Biochemist: The target is a DUF1795 domain-containing protein from Enterobacteriaceae.

Target sequence: MNLFPVSDSNESELTFVVSRASANADDKVHAVAARIVREMETSLPEFRLESTEMTVIDGEPAVDMFYQYMEDNTPVFQRQTVILINDAQEGKKMVSYIGTCIGEFLDSHHWQYQEIMQSIKFHRQRKSA

Starting minibinder: MSLEELVKKARELIRQLEKVEKANQKLIHKFQRIYVELYKALKGGGKSGVVIVRHDLPIDAKEMVKALREIIREVLQ

Structure prediction before any mutation:
């Protein structure tokens, strides 16, 4: 079942993925994001950071970054939002939302990414305490 | 790329991941690209638009191997 209907799009495909990992209890989202950028700079061919911004997603501090690298003479563009979330059972976790386009990443792809991010209701850390 | 070639590349990636305890960003990106292509083969992409991968993609090498093996099995059924 398709949850995201496609009507009359003339543009390249946006691929959206979610990645989760453990984080240290004392991690800060800006430091985690900076570490990720440094790792990409050293390992991805022709990596270019286009922008980074601190933001808030569903009440959580986040880092929104946009960058590219080369794969077989074709630029791969990615937009990634990194968030640190506390899980009652597993402790602090890093959640990354990653949108990828091959060849170009247009304003319309940025809007698609933003719509997906807004439609994600993080299974909220419940208000109860 | 044919499905057969994609599966072959996925199995080669498994061998690479089995040699490391943690995947670096090069392996993480290779994993994400290959996994997404297998996912599209399994779910039937074909129109321009947005492909949403609903599964959490692991960053740990052992979990990447498990995920690759499972999706290969599903694609080849």
């Amino acid at each position: 079942m398709n949850l995201f209907p496609v009507s009359d799009s003339n543009e390249s495909e946006l691929t959206f993925v979610v990645s989760r990992a453990s984080a240290n209890a004392d991690d800060k989202v800006h430091a985690v994001a900076a570490r990720i950028v440094r790792e990409m700079e050293t390992s991805l061919p022709e990596f270019r950071l286009e922008s980074t911004e601190m933001t808030v997603i569903d009440g959580e501090p986040a880092v929104d970054m946009f960058y590219q690298y080369m794969e077989d003479n074709t630029p791969v563009f990615q937009r990634q939002t990194v968030i640190l979330i506390n899980d009652a059972q597993e402790g602090k976790k890093m959640v990354s939302y990653i949108g990828t386009c091959i060849g170009e990443f247009l304003d319309s792809h940025h809007w698609q990414y933003q719509e997906i991010m807004q439609s994600i209701k993080f299974h909220r850390q419940r208000k109860s305490a | 790329m044919s499905l057969e070639e994609l599966v072959k590349k996925a199995r080669e990636l498994i061998r690479q991941l089995e040699k490391v305890e943690k995947a670096n960003q090069k392996l993480i990106h290779k994993f994400q690209r290959i996994y997404v292509e297998l996912y599209k083969a399994l779910k039937g992409g074909g129109k321009s638009g947005v492909v949403i991968v609903r599964h959490d993609l692991p960053i740990d090498a052992k979990e990447m191997v498990k995920a690759l093996r499972e999706i290969i099995r599903e694609v080849l059924q």

Structural biologist: All the structures and binding changes we discuss are computed predictions, not measurements.

Biochemist: What do the binder mutations V36M and G49S do in the first trial?

Structural biologist: They are predicted to weaken binding. In the starting binder, Val36 in the second helix rests against target Thr15, and loop residue Gly49 makes a backbone hydrogen bond with target Leu14. Larger side chains may crowd these spots, but the variant cannot be placed reliably, and either mutation could be responsible.

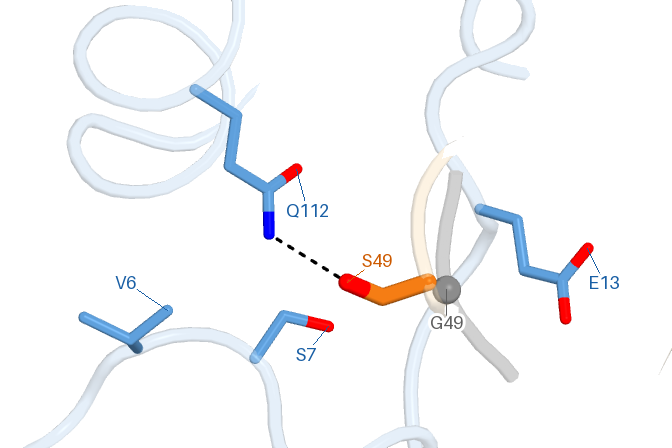
Binder mutation G49S is shown near target Val6, Ser7, Glu13 and Gln112, with the old residue gray, the new one orange and the target's residues blue. Throughout, dashed lines are the polar contacts of just the one model drawn; the description keeps to bonds found in a majority of the models.

Biochemist: How about H29Y with D56K?

Structural biologist: That pair is predicted to weaken binding greatly. The binder's helical His29 nestles against target Met40, Leu44 and Tyr69 and hydrogen-bonds to Gln78, while its loop residue Asp56 forms a salt bridge with target Arg20. Lysine might repel that arginine, though without a dependable pose this is conjecture.

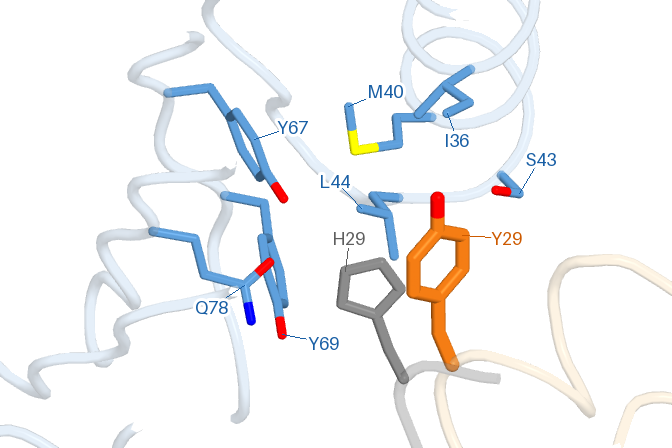
H29Y is shown among target residues including Met40, Leu44, Tyr69 and Gln78.

Biochemist: And R33E with L57F?

Structural biologist: Predicted binding weakens. Binder Arg33, in the second helix, forms a salt bridge with target Glu71, which a glutamate should repel. In the binder's loop, Leu57 lies against target Val17 and makes backbone hydrogen bonds with Val18 and Ser19. Where the replacements settle is uncertain.

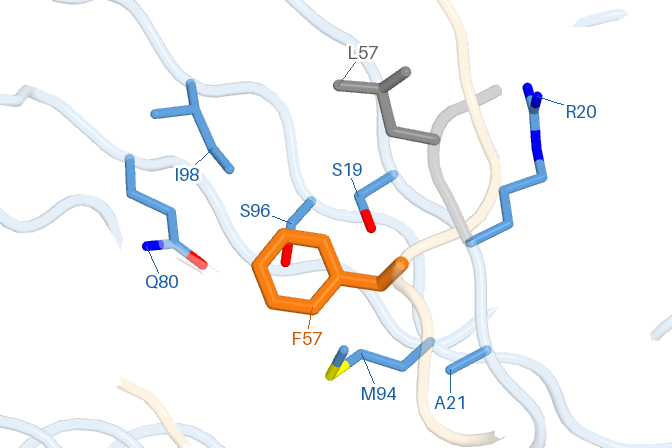
L57F is shown with the variant laid onto the earlier design's pose, near target Ser19, Arg20, Ala21 and Met94.

Biochemist: What does R33N do alone?

Structural biologist: It is predicted to weaken binding. No trustworthy arrangement emerges, but asparagine is short and neutral, so losing the salt bridge to target Glu71 is a likely cause.

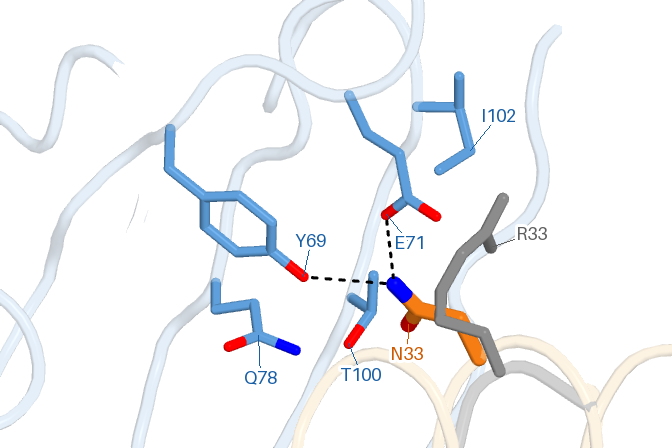
R33N is shown with target Tyr69, Glu71, Gln78, Thr100 and Ile102.

Biochemist: What happens when R33E comes with K40F?

Structural biologist: Binding is predicted to weaken sharply. Binder Lys40, further along the same helix, pairs with target Glu13, so this trial removes positive partners for both Glu13 and Glu71 on the target. That plausibly explains the loss, although the new contacts are unresolved.

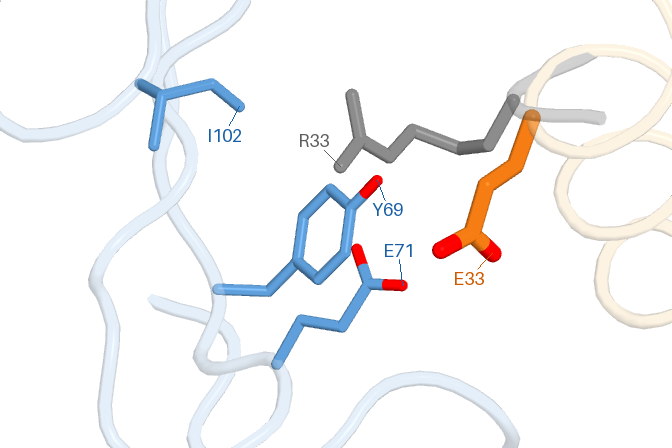
R33E appears beside target Tyr69, Glu71 and Ile102.

Biochemist: And K40N with D56E?

Structural biologist: Together they are predicted to weaken binding. Asparagine gives up the charge pairing with target Glu13, while glutamate keeps a negative charge available to target Arg20 on a longer side chain. The complex is too uncertain to show which matters.

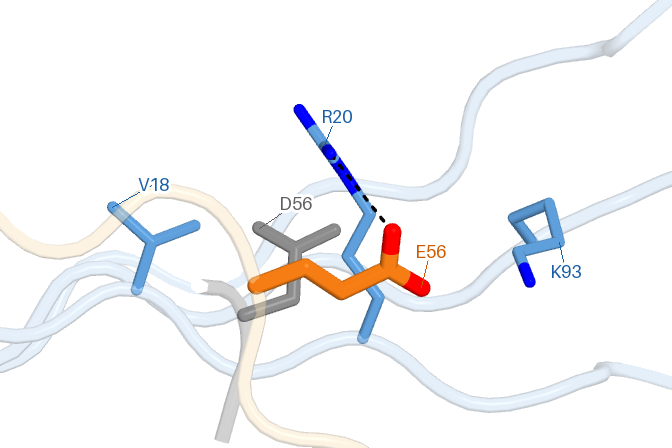
D56E is shown with target Val18, Arg20 and Lys93.

Biochemist: How does R33A fare?

Structural biologist: It is predicted to weaken binding severely, leaving no convincing placement. Alanine offers target Glu71 neither charge nor a polar side chain. Alongside R33N, this suggests that the binder's arginine helps anchor the helix.

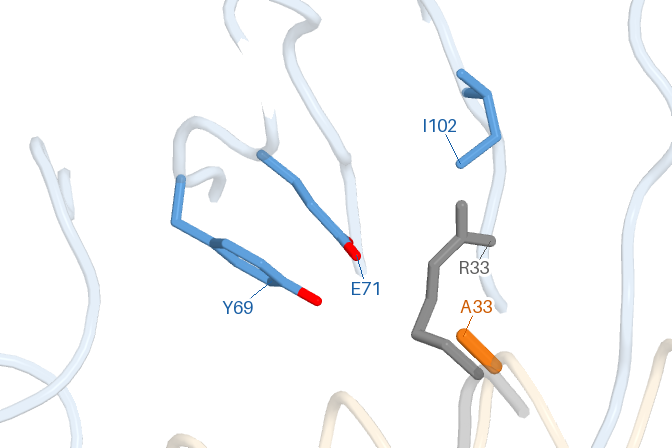
R33A is drawn with target Tyr69, Glu71 and Ile102.

Biochemist: What about I59F, in the binder's loop?

Structural biologist: Predicted binding is essentially unchanged. Isoleucine touches target Ala21, and phenylalanine also reaches Ser19 and Met94, yet the wider contact brings no clear benefit. The starting design remains the current lead.

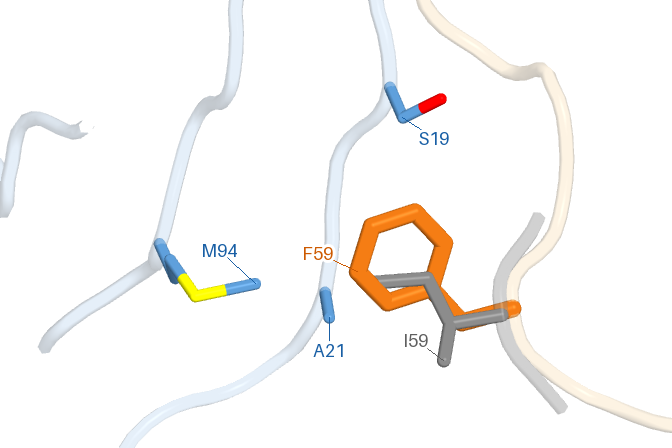
I59F is shown with target Ser19, Ala21 and Met94.

Biochemist: And D56Q?

Structural biologist: This mutation is predicted to strengthen binding greatly, and the variant becomes the current lead. Glutamine loses the salt bridge to target Arg20 but still lies against it and now touches Val18. Binder Arg33 and Ile52 also gain packing against target Glu71 and Phe16, respectively. Perhaps a neutral side chain is easier to shield from water here than a charged one, outweighing the lost bridge.

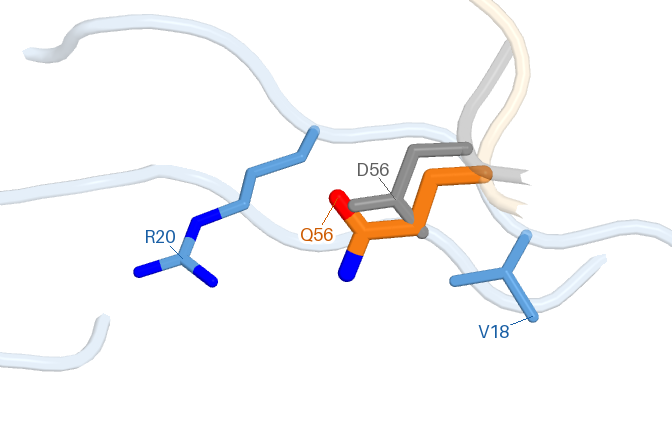
D56Q is shown beside target Val18 and Arg20.

Biochemist: What comes of Q56A with I59T?

Structural biologist: They are predicted to strengthen binding further, and both carry forward. Binder Ala56 keeps contact with target Arg20 but loses Val18. Threonine retains isoleucine's contact with target Ala21 and adds a hydrogen bond to the Arg20 backbone, which binder Leu57 now bonds to as well. Smaller side chains may let the loop settle closer, though neither mutation can take sole credit.

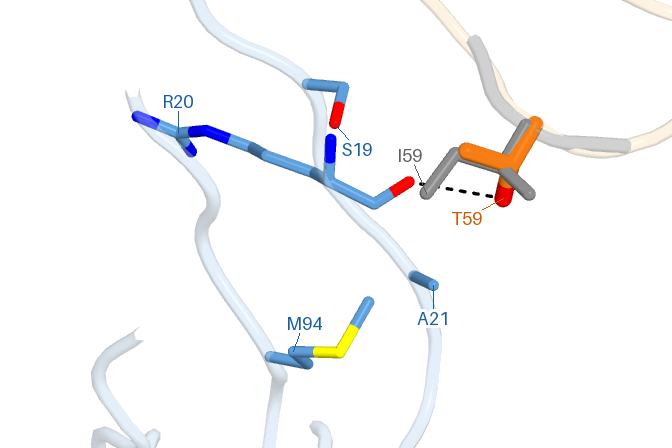
I59T is shown with target Ser19, Arg20, Ala21 and Met94.

Biochemist: How does L57Y compare with that lead?

Structural biologist: It is predicted to weaken binding substantially. Tyrosine keeps leucine's contacts with target Val17 and Val18 and adds Ser19, but the backbone bond to Arg20 disappears. Binder Thr59 also loses its hold on target Arg20 and Ala21, suggesting that the bulky ring displaces the loop.

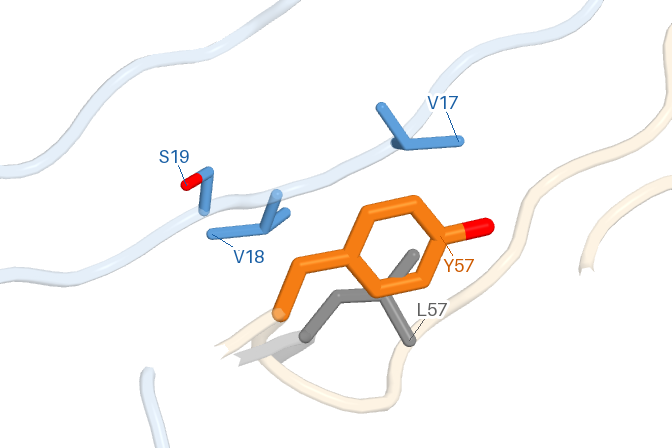
L57Y appears with target Val17, Val18 and Ser19.

Biochemist: And V51I with T59Y?

Structural biologist: Binding is predicted to weaken. On the binder's strand, Ile51 preserves valine's backbone bonds to target Leu14 and Phe16 and its contact with Thr15. Binder Tyr59 spreads across target Ser19, Ala21 and Met94 but forfeits the hydrogen bond to Arg20. That trade may be unfavorable, although the larger strand residue could contribute.

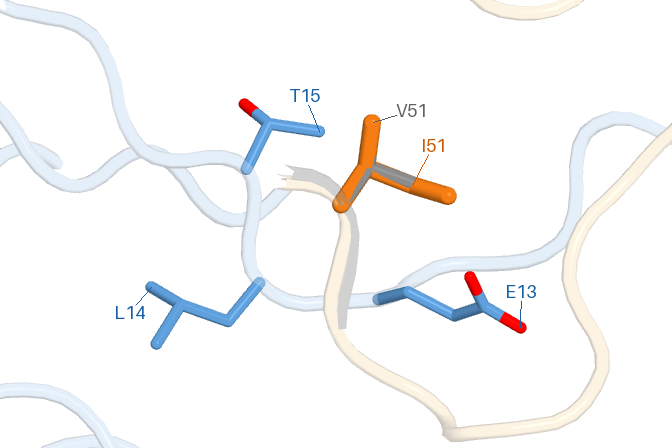
V51I is shown with target Glu13, Leu14 and Thr15.

Biochemist: What do K9L and A56L do?

Structural biologist: They are predicted to weaken binding by a wide margin. Lys9, in the binder's first helix, only grazes target Met1 and Leu3, while binder Ala56 sits against target Arg20. Branched, nonpolar leucine might fit poorly there, but with two mutations and no reliable pose, the cause stays open.

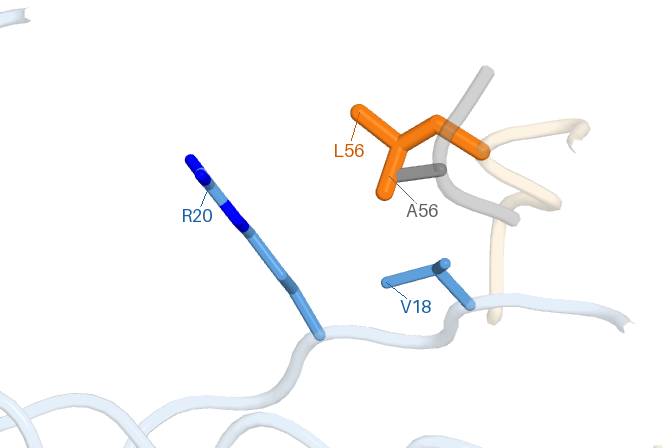
A56L is drawn beside target Val18 and Arg20.

Biochemist: How about I34L with I52E?

Structural biologist: This trial is predicted to weaken binding, so the current lead stands. The binder's helical Ile34 touches target Leu3, whereas leucine finds no consistent partner. Its strand residue Ile52 meets target Phe16 and Ile116, and glutamate retains only Phe16. A charge probably suits that hydrophobic patch poorly, though either loss could matter.

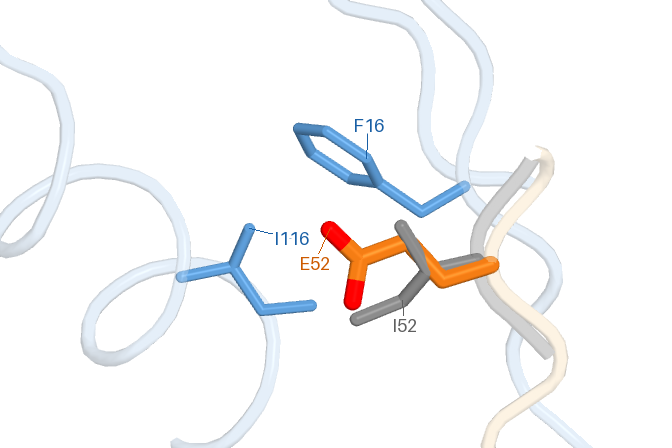
I52E is shown with target Phe16 and Ile116.

Biochemist: And Q25Y with H29F, both in the second helix?

Structural biologist: The pair is predicted to strengthen binding and joins the current lead. Binder Tyr25 keeps glutamine's contacts with target Glu39 and Met40 and adds Ile36. Binder Phe29 still meets target Met40, Leu44 and Tyr69, and packs against Gln78 in place of histidine's hydrogen bond. The rings plausibly cover this largely hydrophobic surface better, even as binder Thr59 loses its contacts. Their separate effects are unknown, and the earlier H29Y result may reflect its hydroxyl or the accompanying D56K.

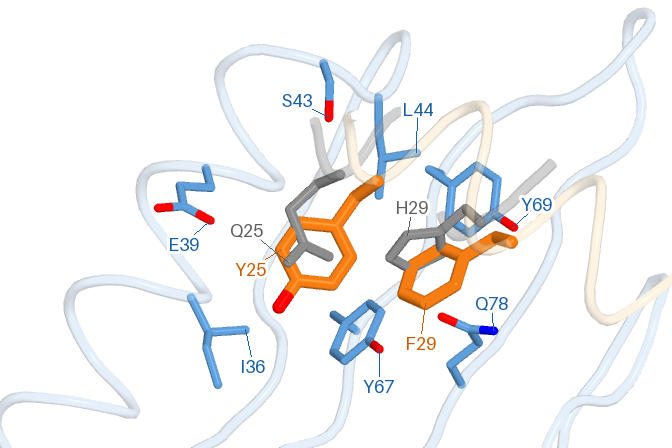
H29F and Q25Y are shown among target residues including Ile36, Glu39, Leu44, Tyr69 and Gln78.

Biochemist: What does K26S do?

Structural biologist: Predicted binding stays about level, so it is not kept. The binder's helical Lys26 leans on target Ser43, while serine only brushes Ser43 and Leu44, suggesting that this contact contributes little.

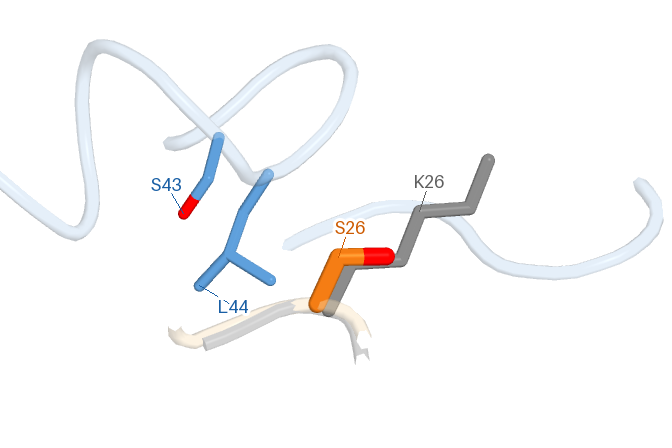
K26S is shown beside target Ser43 and Leu44.

Biochemist: Which design is best overall?

Structural biologist: The one carrying Q25Y, H29F, D56A and I59T, which together are predicted to strengthen binding greatly over the start.

Final sequence: MSLEELVKKARELIRQLEKVEKANYKLIFKFQRIYVELYKALKGGGKSGVVIVRHALPTDAKEMVKALREIIREVLQ

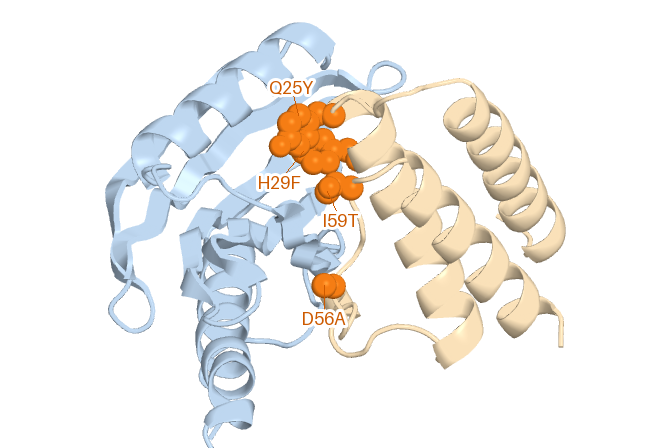
The whole final complex shows the target in pale blue and the binder in pale orange, with side chains that differ from the start as orange spheres.

Biochemist: So what does this target want from a binder?

Structural biologist: The predictions favor backbone pairing from binder Gly49, Val51, Val53 and Leu57 along the target strand spanning Leu14 to Val18, with hydrophobic binder Ile52 against target Phe16 and Ile116. On the binder's helix, they favor the aromatic pair Tyr25 and Phe29 around target Met40, and positive Arg33 and Lys40 facing target Glu71 and Glu13, with firmer evidence for the arginine. In the binder's loop, they favor neutral glutamine at 56, or alanine there together with Thr59.

They argue most directly against replacing binder Arg33 or putting tyrosine at 57. More tentatively, since these come in pairs, they disfavor an acid at binder position 52, lysine, glutamate or leucine at 56, and larger residues at 36 and 49.